The target was the carrier domain of the nonribosomal peptide synthetase vlms from Lecanicillium sp.

Target sequence: SSMSTVEQELRQIWSKVLDVPLRSVTYSANFFSLGGDSITAMQVVSACRARGIIVTVRKVLDCQTIPQLALAAESQA

Starting nanobody, numbered sequentially rather than by an antibody scheme: QVQLVESGGGLVQAGGTLKLSCAASGSISSLHRVAWYRQAPGKQRELVASIGINGVINYADSVKGRFTISKDNAENTLYLRMNSLKPEDTAVYYCKAILFVSLVRYDYWGQGTQVTVSS

The predicted pose of the binder on its target:
């Protein structure tokens, strides 16, 4: 796999927050297609902060794949 | 507090059909996510199918096209219709619900119902 550390962390966070198997959270998987919404986006932000990853709710909702969200998180660092 | 009670499990021949039910002690329409999981002997519990509050349905690849998840908000019941059953579907099937109260997440599990598919 070529996934970054941030991408790996985000996959784990999405899996837990969205209650889906980790293997379903591929780098092409869509946040909303996995059942994401504004409530789970807020949970993702909170879980990210606990791991030192800073993203906004807006970015979670706008950056609908793991690589897109990871890029947004890295550009804010 | 949400209580979940599964029913409808049993012994069925391969190729057969079963319909599982999960009765919820509260309004199923207020639950953020409802799901069926299963656990075969010696294996980890795995997601079978889920419905989110926004209506998005997810299925495990192994059951797509054979199983159908649904819910009846009036009866506060979650269903799993299982067609074309295979011996590999043998497991204890669990109902799960996720409720958010003021952004605090609560996970609830049923006790499980056994499904056994004979060859």

All structures and binding outcomes described here were computed, and none was measured experimentally.

The first step made the replacements V56A/R105S, in the binder's CDR2 and CDR3, and predicted binding got worse. The pair trimmed a hydrophobic side chain and removed a positive charge. Neither the variant nor the starting design could be placed reliably on the target, so no contact explained the decline. The starting design remained the template, the best design so far, on which each step was built.

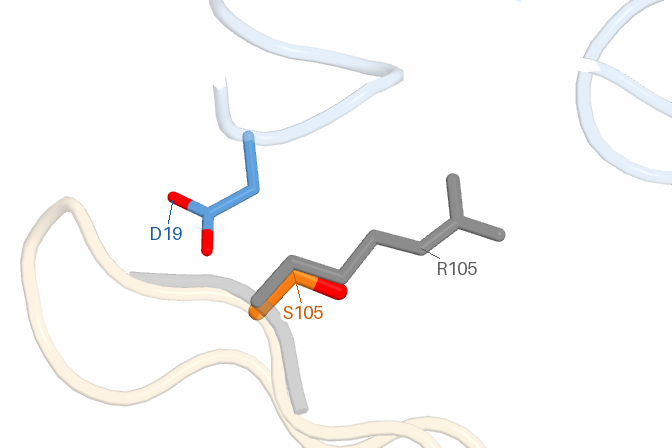
R105S near target D19, with the old binder laid onto the new pose, the old side chain in gray, the new one in orange and target residues in blue. Dashes in these pictures mark polar contacts in a single prediction; the description keeps to bonds found in a majority of the models.

As a result of R105E alone, predicted affinity was lost. This replacement reversed the charge at a CDR3 position, but the binding mode stayed uncertain and offered no structural explanation. R105 was retained.

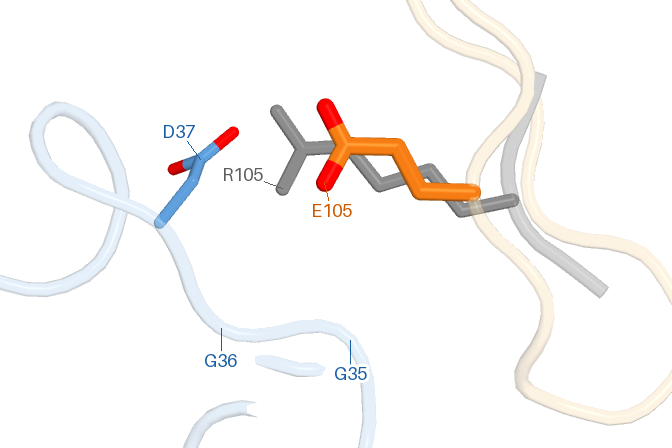
R105E with target G35, G36 and D37, the old binder laid onto the new pose.

The K96M variant lost affinity in the prediction. Methionine preserved a long, flexible side chain at the base of CDR3 while removing its charge. With no dependable pose, the loss could not be traced to a particular interaction, and the template kept K96.

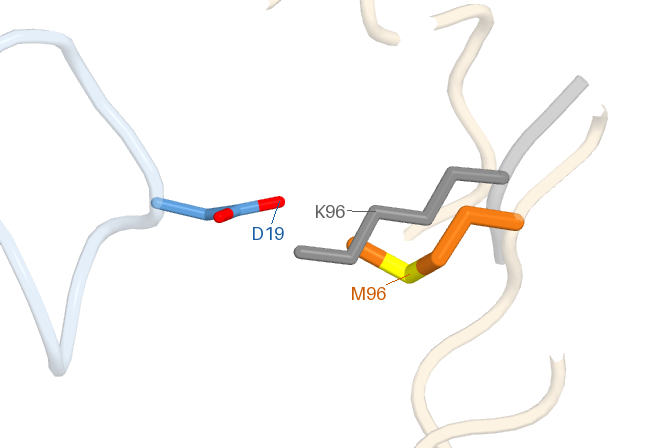
K96M shown with target D19.

Variant N58G behaved as a compromised binder in the model. Glycine removed a CDR2 side chain and allowed the backbone more freedom, but the complex was still too poorly defined to interpret. The replacement was discarded.

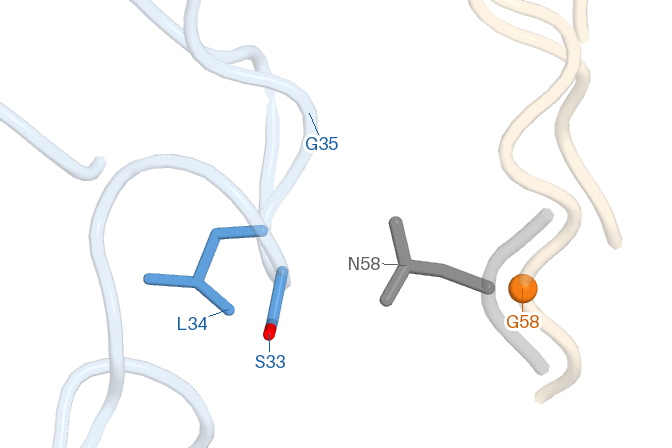
N58G shown with target S33, L34 and G35.

When it came to G52N, also in CDR2, predicted binding got far better. The nanobody now adopted a credible pose, in which N52 formed a hydrogen bond to the backbone of target G35. A glycine in a target loop leaves its main chain accessible, and a short amide is well suited to reach it. This bond plausibly helped to fix the binder's orientation, and the variant became the template.

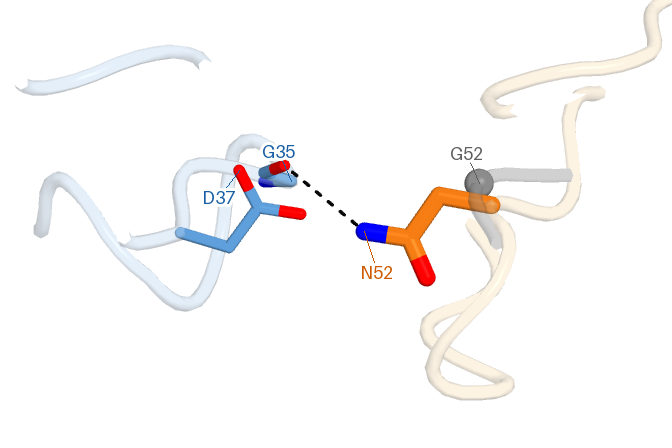
G52N shown with target G35 and D37.

With N58S/L103W, predicted affinity was lost. Binder N58 had only grazed target S33 and L34, and the shorter serine made no lasting contact. In CDR3, tryptophan preserved the leucine's contact with target M42 and its main-chain hydrogen bond to Q43, while also reaching I39. That wider contact did not make the pair favorable, although the cost could not be assigned to either member. Both were dropped.

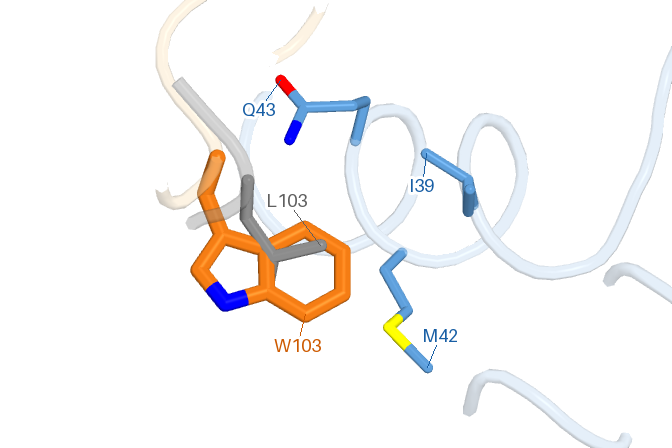
L103W shown with target I39, M42 and Q43.

The N58L variant gained a great deal of predicted affinity. Where asparagine had brushed past target S33 and L34, leucine settled against L34. Two leucines in contact shield each other from water without leaving polar groups unpaired, which probably accounted for the gain. L58 joined N52 in the template.

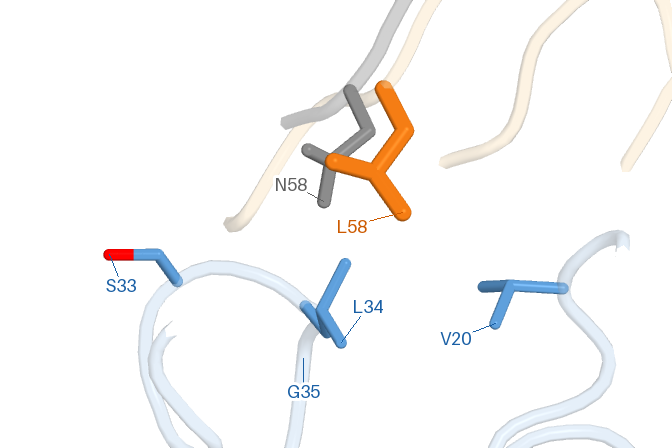
N58L shown with target V20, S33, L34 and G35.

Variant N52H was modelled as a weaker binder than this template. Histidine kept the hydrogen bond to the backbone of target G35 and also rested against that residue. However, the nearby binder residue N54 lost its hydrogen bond to target D37. The bulkier ring may have maintained its own interaction at a neighbor's expense, and N52 stayed.

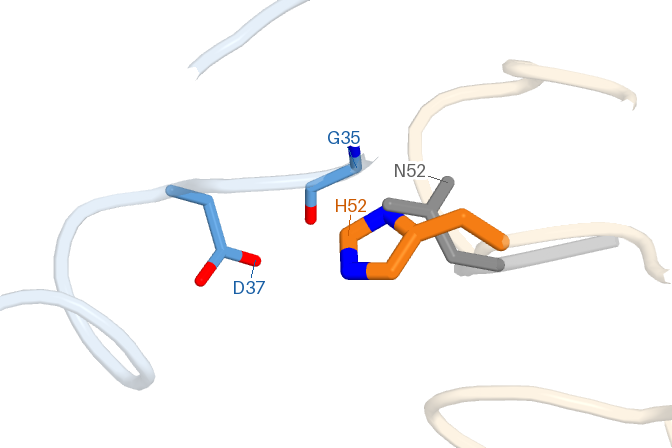
N52H shown with target G35 and D37.

For N52D, predicted binding again got worse. Aspartate retained only a faint contact with target G35, and a new contact between binder H32 and target I39 did not compensate. Although almost the same shape as asparagine, a charged aspartate cannot donate a hydrogen bond. The result suggested that position 52 needed a compact donor, so the template was unchanged.

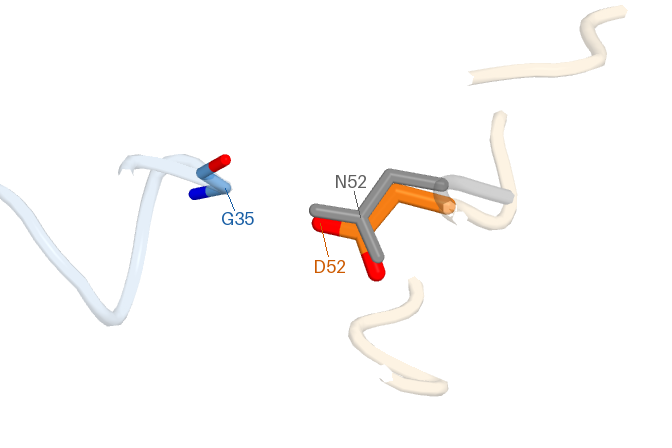
N52D shown with target G35.

The double replacement V56P/F100I brought a loss of predicted affinity. Proline lay against target G35 as valine had, though it would restrict the CDR2 backbone. In CDR3, F100 had spanned target I39 and Q43, whereas isoleucine reached only I39. Either the stiffer loop or the missing aromatic ring could have been responsible, and neither replacement was kept.

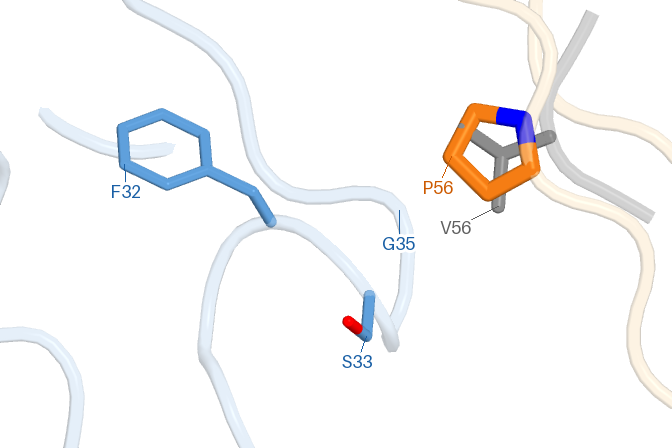
V56P shown with target F32, S33 and G35.

The I98V variant roughly kept its predicted affinity. Isoleucine in CDR3 had leaned on target D19, which the shorter valine scarcely reached. Binder R33 lost its hydrogen bond to the D19 backbone but gained contact with target L18. The binder's framework residue Y37 also lost its bond to D19, and binder D107 came close to that like-charged side chain. These mostly unfavorable-looking changes did not explain the neutral outcome. With nothing gained, I98 stayed.

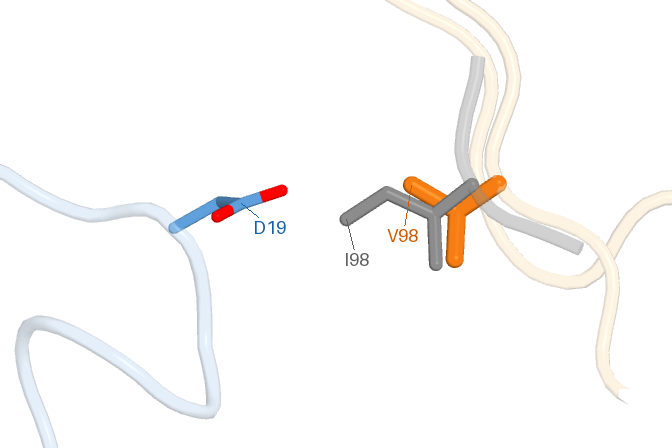
I98V shown with target D19.

Variant R33N/F100L behaved as a severely compromised binder in the prediction. R33, in CDR1, had lain along target D19, forming a salt bridge with its side chain and a hydrogen bond to its backbone. The short, neutral asparagine held no steady contact with the target. Leucine at position 100 kept target Q43 but let go of I39. Two parts of the interface were thus thinned at once, leaving their separate costs unknown, and the pair was rejected.

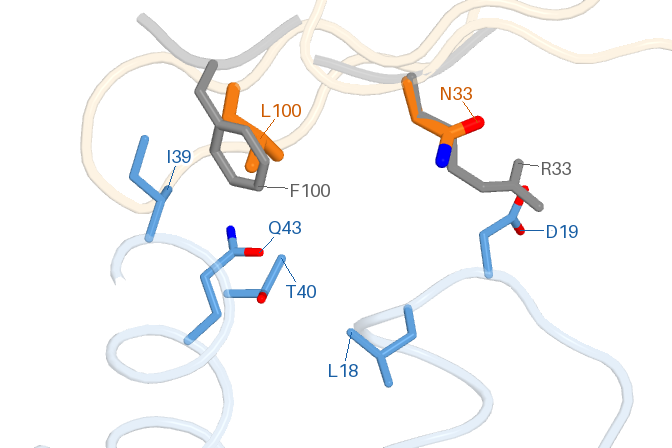
R33N/F100L shown with target L18, D19, I39, T40 and Q43.

Turning to V56L/L58E, predicted binding got far worse. Leucine at position 56 exchanged the valine's close fit on target G35 for glancing contacts from F32 through G35. Glutamate at position 58 gave up the hydrophobic contact with target L34, merely skimming it and S33, and binder N54 lost its bond to target D37. A carboxylate is a poor partner for leucine, but the larger residue at 56 may also have unsettled CDR2. The template kept V56 and L58.

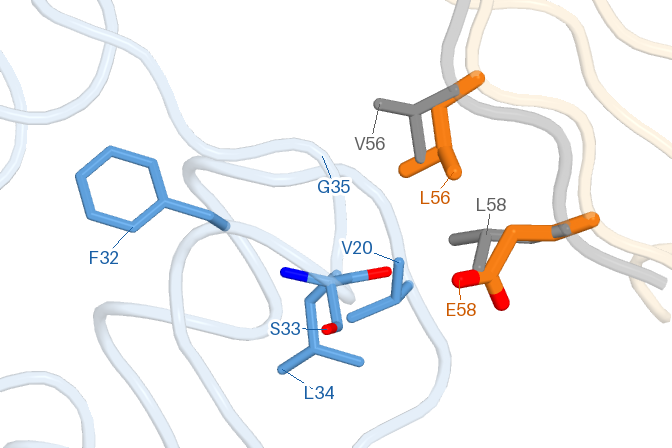
V56L/L58E shown with target V20, F32, S33, L34 and G35.

As a result of L58M/F100L, much predicted affinity was lost. Methionine maintained the contact with target L34 and extended to V20. Leucine at position 100 this time held target I39 but not Q43, again covering only part of the surface that phenylalanine had spanned. The contacts pointed toward the missing ring, although a cost from the more flexible methionine could not be excluded. Neither was carried forward.

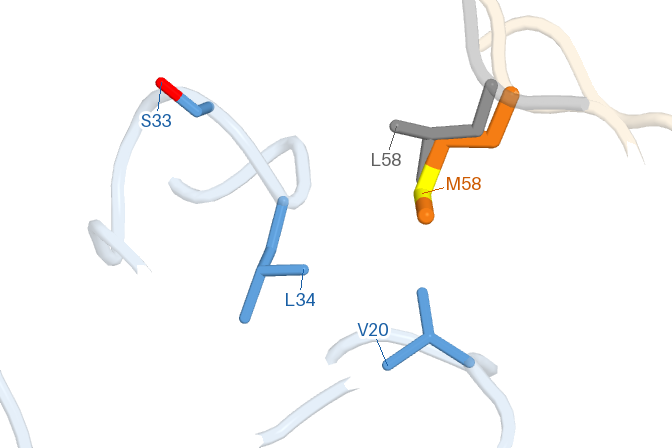
L58M shown with target V20, S33 and L34.

The V56N variant lost predicted affinity. Asparagine stayed against target G35 and added a hydrogen bond to the backbone of S33, while binder H32 gained contact with target I39. Yet the bond from binder N54 to target D37 disappeared, as it had with N52H and V56L/L58E. The new interactions seemed a poor exchange for the existing CDR2 arrangement, and valine was retained.

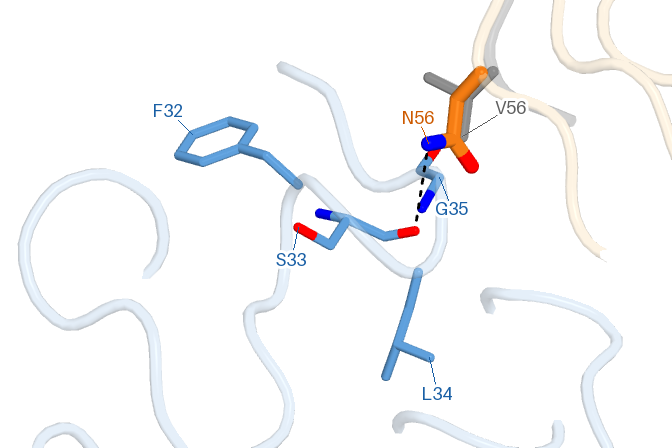
V56N shown with target F32, S33, L34 and G35.

Variant R33T/N52H emerged from the model as a much weaker binder. Threonine made none of the arginine's contacts with target D19 and found no stable substitute. Histidine touched target G35 without the backbone hydrogen bond, binder N54 lost its bond to target D37, and the whole pose shifted. Since N52H alone had been less damaging, the short residue at position 33 probably added to the loss. The pair was set aside.

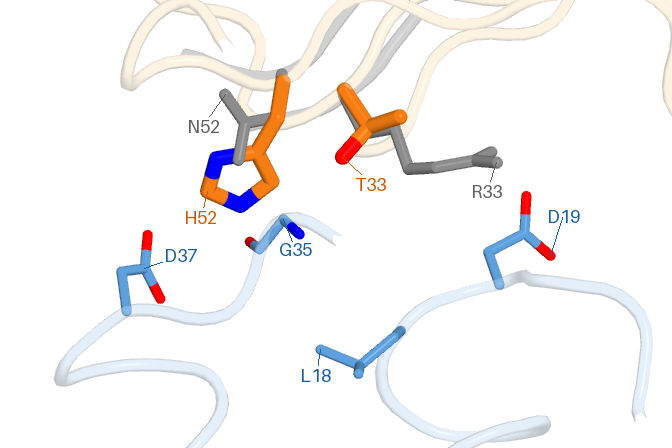
R33T/N52H shown with target L18, D19, G35 and D37.

In the case of H32L, in CDR1, predicted binding got far worse. Histidine had formed a hydrogen bond to target D37, an interaction that a leucine side chain cannot make. The variant could no longer be positioned on the target with any certainty, suggesting that this polar contact helped to anchor the whole interface. H32 was kept.

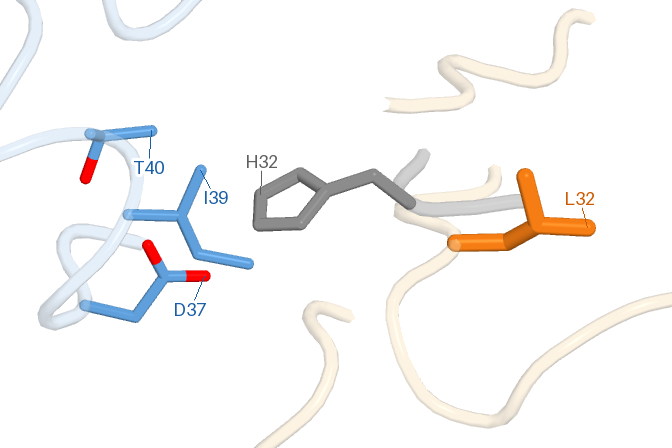
H32L shown with target D37, I39 and T40.

With R33K/F100Y, predicted affinity was gained. Lysine lacked the arginine's salt bridge and close side-chain contact with target D19, but formed hydrogen bonds to the backbones of both L18 and D19. Tyrosine covered target I39 and Q43, as phenylalanine had. Unlike the earlier replacements at these positions, these preserved a long, positively charged side chain and an aromatic ring, which may explain why they were accommodated. Neither was tested alone, so the gain belonged to the pair, and both entered the template.

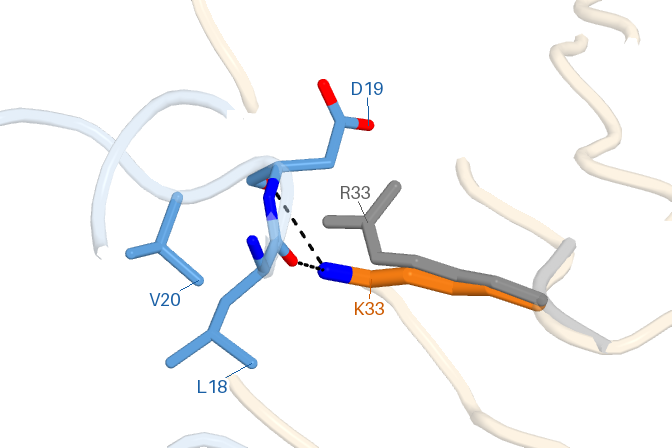
R33K shown with target L18, D19 and V20.

The K96Y variant suffered a large loss of predicted affinity. Binder K96 had formed a salt bridge with target D19. Tyrosine lay against D19 and formed a hydrogen bond to it, but supplied no countercharge, and the binder's framework residue L47 lost contact with target P21. Together with the earlier decline for K96M, this suggested that the positive charge mattered more than contact alone. K96 remained.

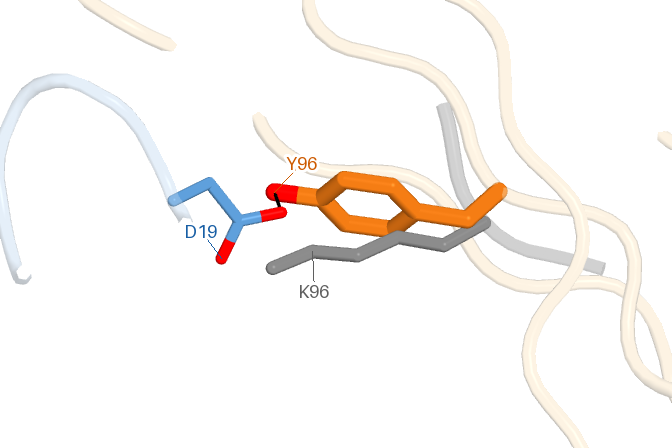
K96Y shown with target D19.

The best design overall therefore carried R33K/G52N/N58L/F100Y. It had a confidently modelled interface and was predicted to bind far better than the starting nanobody.

Final sequence: QVQLVESGGGLVQAGGTLKLSCAASGSISSLHKVAWYRQAPGKQRELVASININGVILYADSVKGRFTISKDNAENTLYLRMNSLKPEDTAVYYCKAILYVSLVRYDYWGQGTQVTVSS

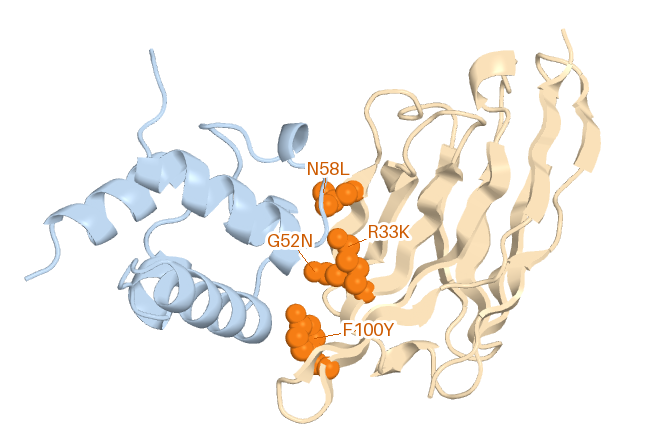
The whole final complex, with the target in pale blue, the binder in pale orange and the side chains that differ from the start as orange spheres.

The predictions favored a binder that surrounded target D19 with positive charges and hydrogen bond donors. Binder K96 and R105 supplied salt bridges, Y37 supplied a hydrogen bond, and I98 lay alongside, where valine was also tolerated. R105 further bound the backbone of target K16 and V17, and K33 that of L18 and D19, while binder L47 rested on nearby P21. Position 33 appeared to need a long, basic side chain, and every variant that removed the positive charge at 33, 96 or 105 fared worse.

Along the target stretch from L34 to D37, the model preferred closely fitted side chains: leucine at binder position 58 against L34, valine at 56 against G35, and asparagine at 52 bonded to the G35 backbone. Binder H32 and N54 provided polar partners for target D37. On the adjoining helix, the favored arrangement was an aromatic ring at binder position 100 spanning target I39 and Q43, with binder L103 against M42 and its main chain bonded to Q43.

The predictions argued against leucine at binder position 32, a bulky or acidic residue at 52, and CDR2 changes that broke the bond between binder N54 and target D37. Aliphatic residues at 100 and serine or glutamate at 58 also looked unfavorable, though they were tested only in pairs. An added contact was no assurance of better predicted binding, particularly when an existing hydrogen bond or salt bridge was lost with it.